# Tuning a helical minibinder against a DUF6682 protein

The target is a DUF6682 family protein from Rhodoferax.

Target sequence: MARTVADVLSSADGTLNDTDRIRYPEPERIGFVVDALHYIRNVRPDLFVGRLTTPIGTLTSSSALPLDEQYFRPVVDYVIARCETKDAEHVTNARAELMAEMAQGFLQ

Starting binder sequence: SAIEEFNESLKKILLRIVRNPNFNEEDVKKAIKRARKIIDRLLKRNLSPRTRRELRKIYRAFKRIVRRYLRRVQRRRRRRRRRRRHQ

Modelled complex:
């Protein structure tokens, strides 16, 4: 069963302590999902065969995540990291790189 | 269908690419050349104009993606070399 963008946002709510999505509004979180998909496509283009001509483009909460279940958690983790990096001005590039490396490892 | 066949062939090429730790510029040329041979063979079939357009779109997207992948690999290798030189 394909996960949706809504599933990603819901999985991030508790970790971010932002279930009302006031601190990190939904459009911003969806933008982070879009960024995650661009990143995954760059490191694992084989996962996007059949969709090579389809722009990742604009997503809504109802949009299906174009990835198998095993890649769901890396997308959630990426969104969480982006939200935390935006909020914590002192967070270094090292944290963002760590999240990208974790996503790459899970993509294997 | 021809589109499905092309996609399956491209997936095999891309899997070989992502599994190659020594991927380089020559490998990009080889991958594009192999994809070109495959699409040329498919385009010799009696295909609808829509299918022909879609195959060509897929081929162009494949080239962009492989070239972008090379650039990312090269950036990562440069970062690793810099870290080693500081150690």
């Amino acid at each position: 069963m394909a996960r949706t963008v809504a599933d990603v946002l819901s999985s991030a709510d508790g970790t971010l302590n932002d279930t009302d999505r006031i601190r990190y509004p939904e459009p911003e979180r969806i933008g982070f999902v879009v960024d995650a998909l661009h990143y995954i496509r760059n490191v694992r283009p084989d996962l996007f065969v059949g969709r090579l001509t389809t722009p990742i483009g604009t997503l809504t909460s109802s949009s299906a995540l174009p990835l198998d279940e095993q890649y769901f958690r890396p997308v959630v983790d990426y969104v969480i990291a982006r939200c935390e990096t935006k909020d914590a001005e002192h967070v270094t590039n090292a944290r963002a790189e760590l999240m990208a490396e974790m996503a790459q490892g899970f993509l294997q | 269908s021809a589109i499905e066949e092309f996609n399956e062939s491209l997936k095999k090429i891309l899997l070989r690419i992502v599994r190659n730790p020594n991927f380089n510029e020559e490998d990009v040329k080889k991958a594009i050349k192999r994809a070109r041979k495959i699409i040329d063979r498919l385009l010799k079939r009696n295909l609808s104009p829509r299918t022909r357009r879609e195959l060509r779109k897929i081929y162009r997207a494949f080239k962009r993606i492989v070239r972008r992948y090379l650039r990312r690999v090269q950036r990562r290798r440069r970062r690793r070399r810099r870290r080693r030189r500081h150690q």

Every structure and outcome here reflects how a prediction model sees the interface, and none comes from a laboratory measurement.

## The contacts around target Val49

What happens when the binder takes the mutations Asn7 to Tyr and Arg72 to Trp? In the starting design, our first template, Asn7 rests against target Val49, and Arg72 against target Tyr39 and Asn42. Predicted binding is far weaker, with no reliable placement of the binder. Either large aromatic ring may be hard to accommodate.

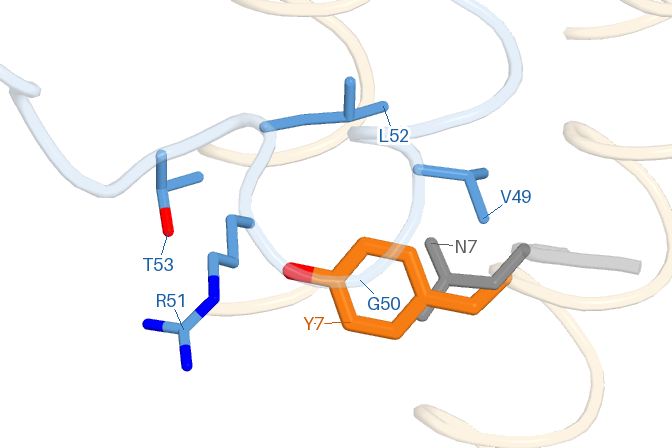
Binder Asn7 to Tyr near target Val49 through Thr53, with the old side chain gray, the new one orange and target residues blue. In every panel, a dashed line is a polar contact in that particular model; the text goes by what most predictions agree on, which may be fewer bonds.

How do Leu10 to Phe and Leu14 to Trp fare in the binder's first helix? Leu10 grazes target Val49 and Leu52, while Leu14 lies against target Pro45 and Asp46. This variant is predicted to bind much more weakly. Its position is uncertain, but both mutations stay hydrophobic, so size or shape is the likely problem.

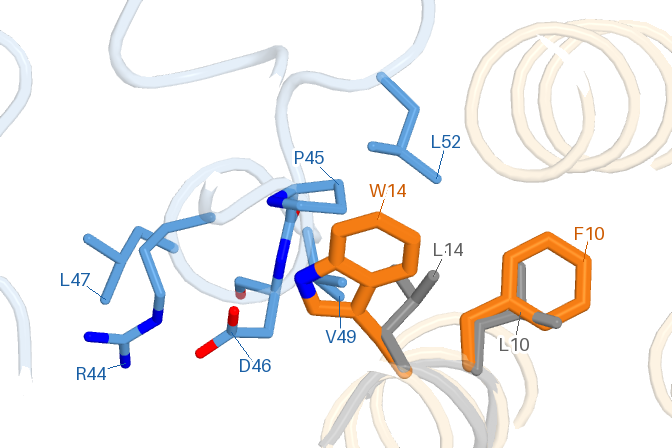
Binder Leu10 to Phe and Leu14 to Trp, overlaid on the template's pose, near target Pro45, Asp46, Val49 and Leu52.

What about Leu10 to Ile with Pro49 to Arg? Leu10 makes only those glancing contacts, and the binder's Pro49, in helix 3, has no lasting contact with the target. Predicted affinity is higher, and this variant becomes the template. Ile10 now sits against target Val49, perhaps because branching nearer the backbone suits that small hydrophobic neighbor. Arg49 makes no steady contact, though replacing proline could affect the helix, so neither mutation earns sole credit.

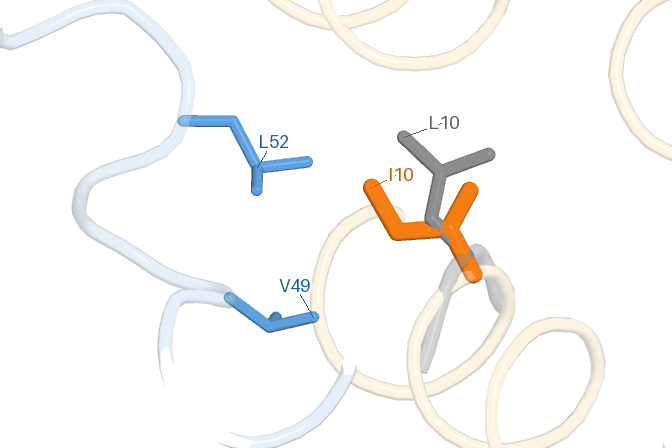
Binder Leu10 to Ile beside target Val49 and Leu52.

## The patch from target Pro45 to Thr53

Does it matter if binder Leu14 goes to Ile and Phe62 to Leu? Leu14 covers target Pro45 and Asp46, and Phe62 just reaches target Leu52. Predicted binding is sharply reduced, and no dependable complex emerges. Leucine and isoleucine are the same size, so shape may matter at 14, or the lost ring at 62 may have supported the binder's fold.

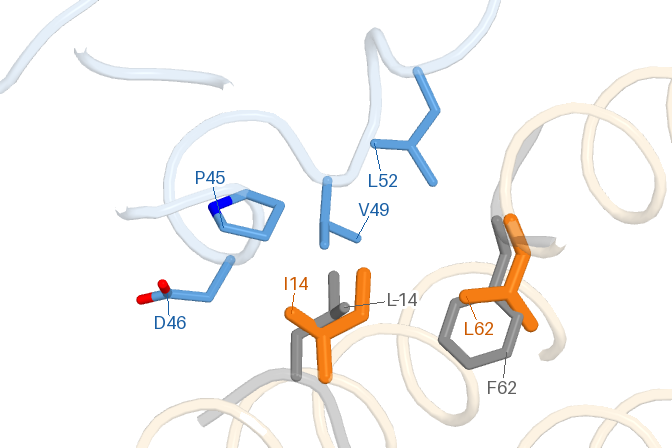
Binder Leu14 to Ile and Phe62 to Leu with target Pro45, Asp46, Val49 and Leu52.

What does Asn7 to Tyr do alongside Val18 to Met? These binder residues meet target Val49 and Pro45, respectively. The pair is predicted to impair binding severely. With no trustworthy arrangement to inspect, crowding by the longer side chains is only a guess.

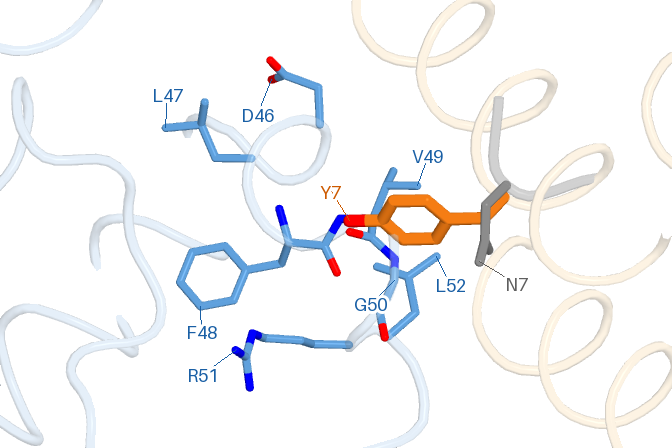
Binder Asn7 to Tyr, overlaid on the template's pose, near target Asp46 through Leu52.

How does the binder respond to Glu54 to Asp and Phe62 to Tyr? Glu54 brushes target Thr53, as Phe62 does target Leu52. Predicted affinity is lower. The shorter Asp54 loses its contact, while Tyr62 still skims Leu52. The cost could come from that lost reach or from putting a hydroxyl in hydrophobic surroundings.

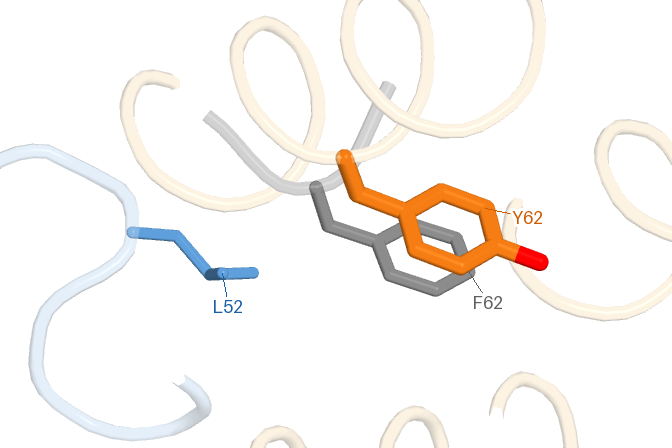
Binder Phe62 to Tyr next to target Leu52.

What if one side chain shrinks and another grows, with Ile10 to Val and Val18 to Leu? Binder Ile10 leans on target Val49, and Val18 on target Pro45. Predicted binding is much weaker, and the binder has no clear seat. Valine may fall short of its partner, or leucine may overfill the space by the proline.

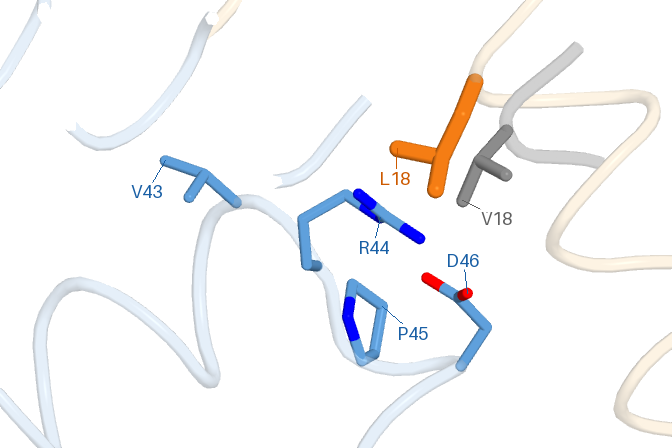
Binder Val18 to Leu near target Val43 through Asp46.

What comes of trimming Asn7 to Ser and Ile65 to Val? Binder Asn7 touches target Val49, and Ile65 spans target Pro45 and Leu52. The variant is predicted to bind far more weakly. Its contacts are too uncertain to explain why such modest trims cost so much.

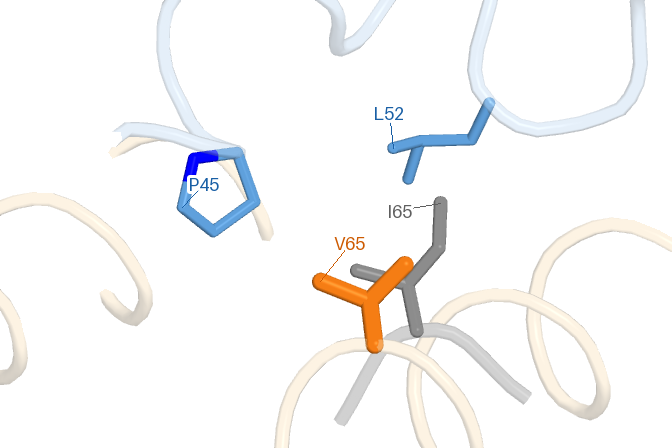
Binder Ile65 to Val beside target Pro45 and Leu52.

And Leu14 to Val with Ile65 to Asn? Both binder residues touch target Pro45, with Leu14 also reaching target Asp46 and Ile65 target Leu52. Predicted affinity is far lower, with no settled binding mode. Taking nonpolar surface from two of the proline's partners at once may leave its ring poorly covered.

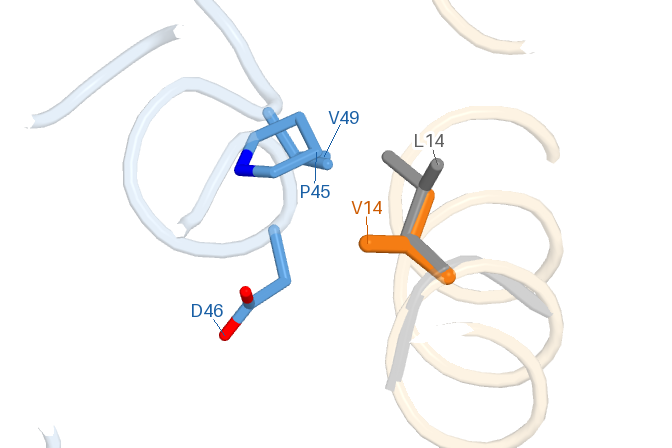
Binder Leu14 to Val, overlaid on the template's pose, with target Pro45, Asp46 and Val49.

What happens when bulk moves between helices, through Ile10 to Trp and Phe62 to Ala? Binder Ile10 contacts target Val49, while Phe62 lightly meets target Leu52. Predicted binding is greatly reduced, and the geometry is unresolved. A ring added on one helix probably cannot stand in for a ring removed from another.

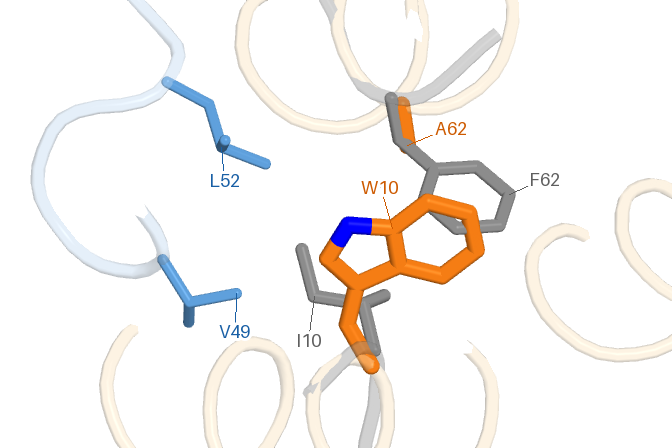
Binder Ile10 to Trp and Phe62 to Ala, overlaid on the template's pose, near target Val49 and Leu52.

How do Glu54 to Lys and Ala61 to Gly play out? Binder Glu54 is at the fringe of target Thr53, and Ala61 nestles against target Leu52 and Thr53. They are predicted to impair binding heavily, leaving no credible placement. Glycine removes a contacting methyl group and tends to loosen helices, though the charge reversal could also contribute.

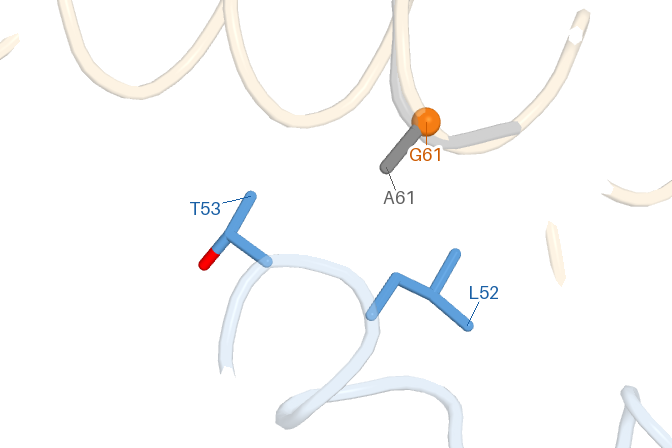
Binder Ala61 to Gly, overlaid on the template's pose, beside target Leu52 and Thr53.

What do Leu15 to Phe and Lys57 to Gln change? Binder Leu15 rests on target Asp46, and Lys57 grazes target Thr53. Predicted binding is weaker. Phe15 only brushes target Arg44 and Asp46, while Gln57 keeps the faint Thr53 contact, suggesting that the flat ring fits less snugly than leucine.

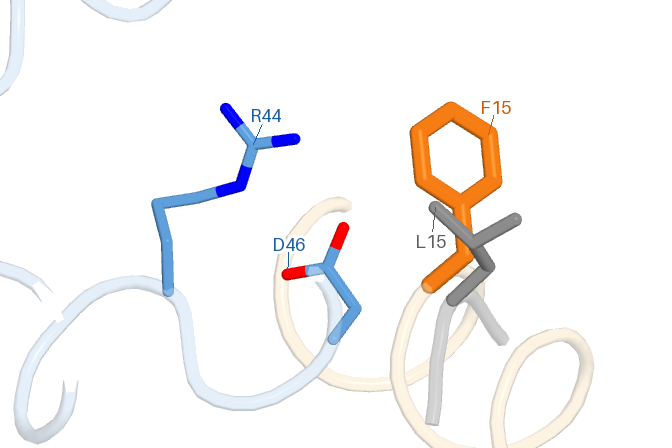
Binder Leu15 to Phe near target Arg44 and Asp46.

## Along helix 3 and across to helix 1

Where do Ile65 to Thr and Arg72 to Gly lead? Binder Ile65 lies against target Pro45 and Leu52, and Arg72 against target Tyr39 and Asn42. This variant is predicted to bind more tightly, so both mutations join the template. Thr65 keeps only the Pro45 contact and Gly72 has no steady partner, but binder Arg68 gains a hydrogen bond to target Asn42. Removing a bulky positive neighbor one helical turn away may free Arg68 to make that bond, although the two mutations' effects cannot be separated.

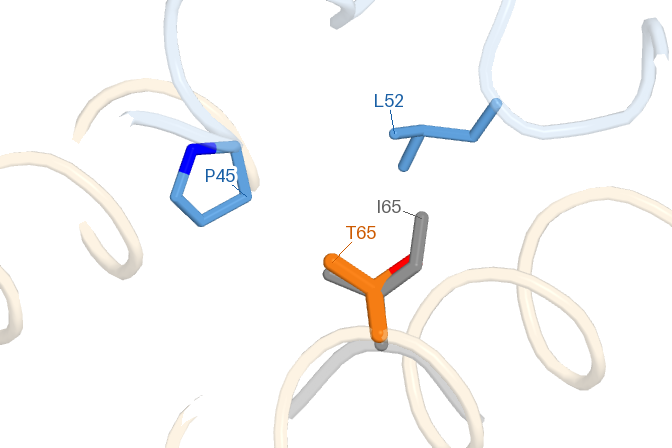
Binder Ile65 to Thr beside target Pro45 and Leu52.

How does this template take Asn7 to Met and Arg76 to Met? Binder Asn7 still meets target Val49, and Arg76 just reaches target Val43. Predicted affinity is much lower, and the binder cannot be placed with confidence. Offering a target valine a more hydrophobic partner is apparently not enough.

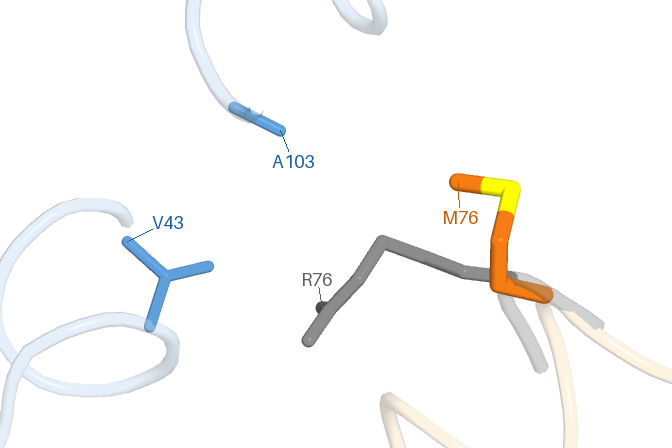
Binder Arg76 to Met, overlaid on the template's pose, with target Val43 and Ala103.

What about Asn7 to Gln and Lys11 to Arg, which preserve polarity and charge? Both binder residues sit against target Val49. The variant is predicted to bind far more weakly, with no well-defined complex. Since the chemistry changes little, side-chain length and shape may matter around this valine.

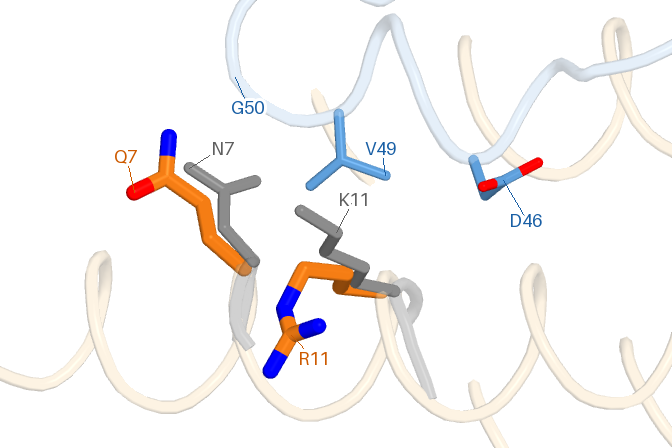
Binder Asn7 to Gln and Lys11 to Arg, overlaid on the template's pose, near target Asp46, Val49 and Gly50.

What follows from Lys57 to Arg and Thr65 to Asp? Binder Lys57 skims target Thr53, and Thr65 touches target Pro45. Predicted binding is far weaker, and the binder docks differently. Arg57 has no steady contact, while Asp65 meets target Val49, Gly50 and Leu52, hydrogen bonding to the backbone of the latter two. A charged carboxylate may be unwelcome against the proline, and the new bonds do not appear to compensate.

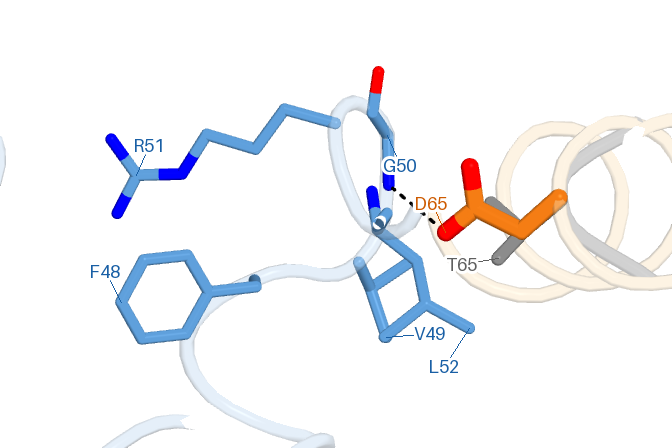
Binder Thr65 to Asp, with the template overlaid on the new pose, near target Phe48 through Leu52.

How does Asn7 to Gln fare with Val18 to Ala? Binder Asn7 contacts target Val49, and in this template Val18 touches target Arg44 and Pro45. Predicted binding is strongly reduced, and the binder's position is again unclear. Alanine may leave a gap, but every variant that replaces Asn7 fares similarly, so that mutation is also suspect.

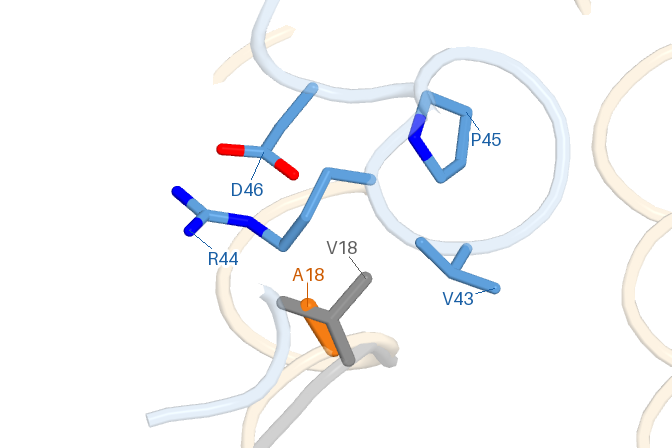
Binder Val18 to Ala, overlaid on the template's pose, near target Val43 through Asp46.

What is the effect of Tyr69 to Met with Arg76 to Leu? Binder Tyr69 covers target Val43 and Pro45, and Arg76 brushes the same valine. Predicted affinity is lower. Met69 retains only Pro45, Leu76 has no lasting contact, and binder Val18 loses its hold on Pro45. The broad tyrosine ring may help seat both helices on the target.

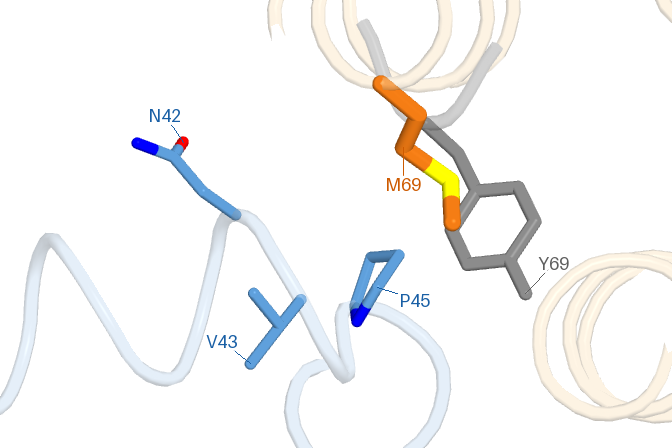
Binder Tyr69 to Met with target Asn42, Val43 and Pro45.

## The whole interface

The best design carries Leu10 to Ile, Pro49 to Arg, Ile65 to Thr and Arg72 to Gly. It is predicted to bind far more tightly than the starting design, with a confidently modelled interface.

Final binder sequence: SAIEEFNESIKKILLRIVRNPNFNEEDVKKAIKRARKIIDRLLKRNLSRRTRRELRKIYRAFKRTVRRYLRGVQRRRRRRRRRRRHQ

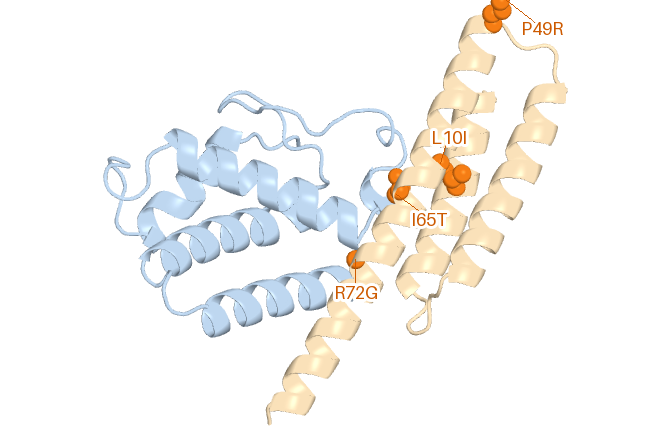
The final complex, with the target pale blue, the binder pale orange and side chains that differ from the start as orange spheres.

The predictions favor a close, largely nonpolar fit around target Pro45 and Val49, though paired mutations make each position's preference tentative. On binder helix 1, that means short polar Asn7, branched Ile10 and flexible Lys11 around target Val49, with aliphatic Leu14, Leu15 and Val18 along target Arg44 to Asp46.

On helix 3, they favor small Ala61 against target Leu52 and Thr53, with Phe62 retained beside it, uncharged Thr65 on target Pro45, and aromatic Tyr69 across target Val43 and Pro45. Binder Arg68 supplies a hydrogen bond to target Asn42 despite the like charge of target Arg41 nearby, possibly helped by glycine at binder position 72.

The predictions argue against replacing binder Asn7 or Leu14, resizing Val18, adding aromatic bulk to helix 1's contact face, or placing a negative charge at position 65.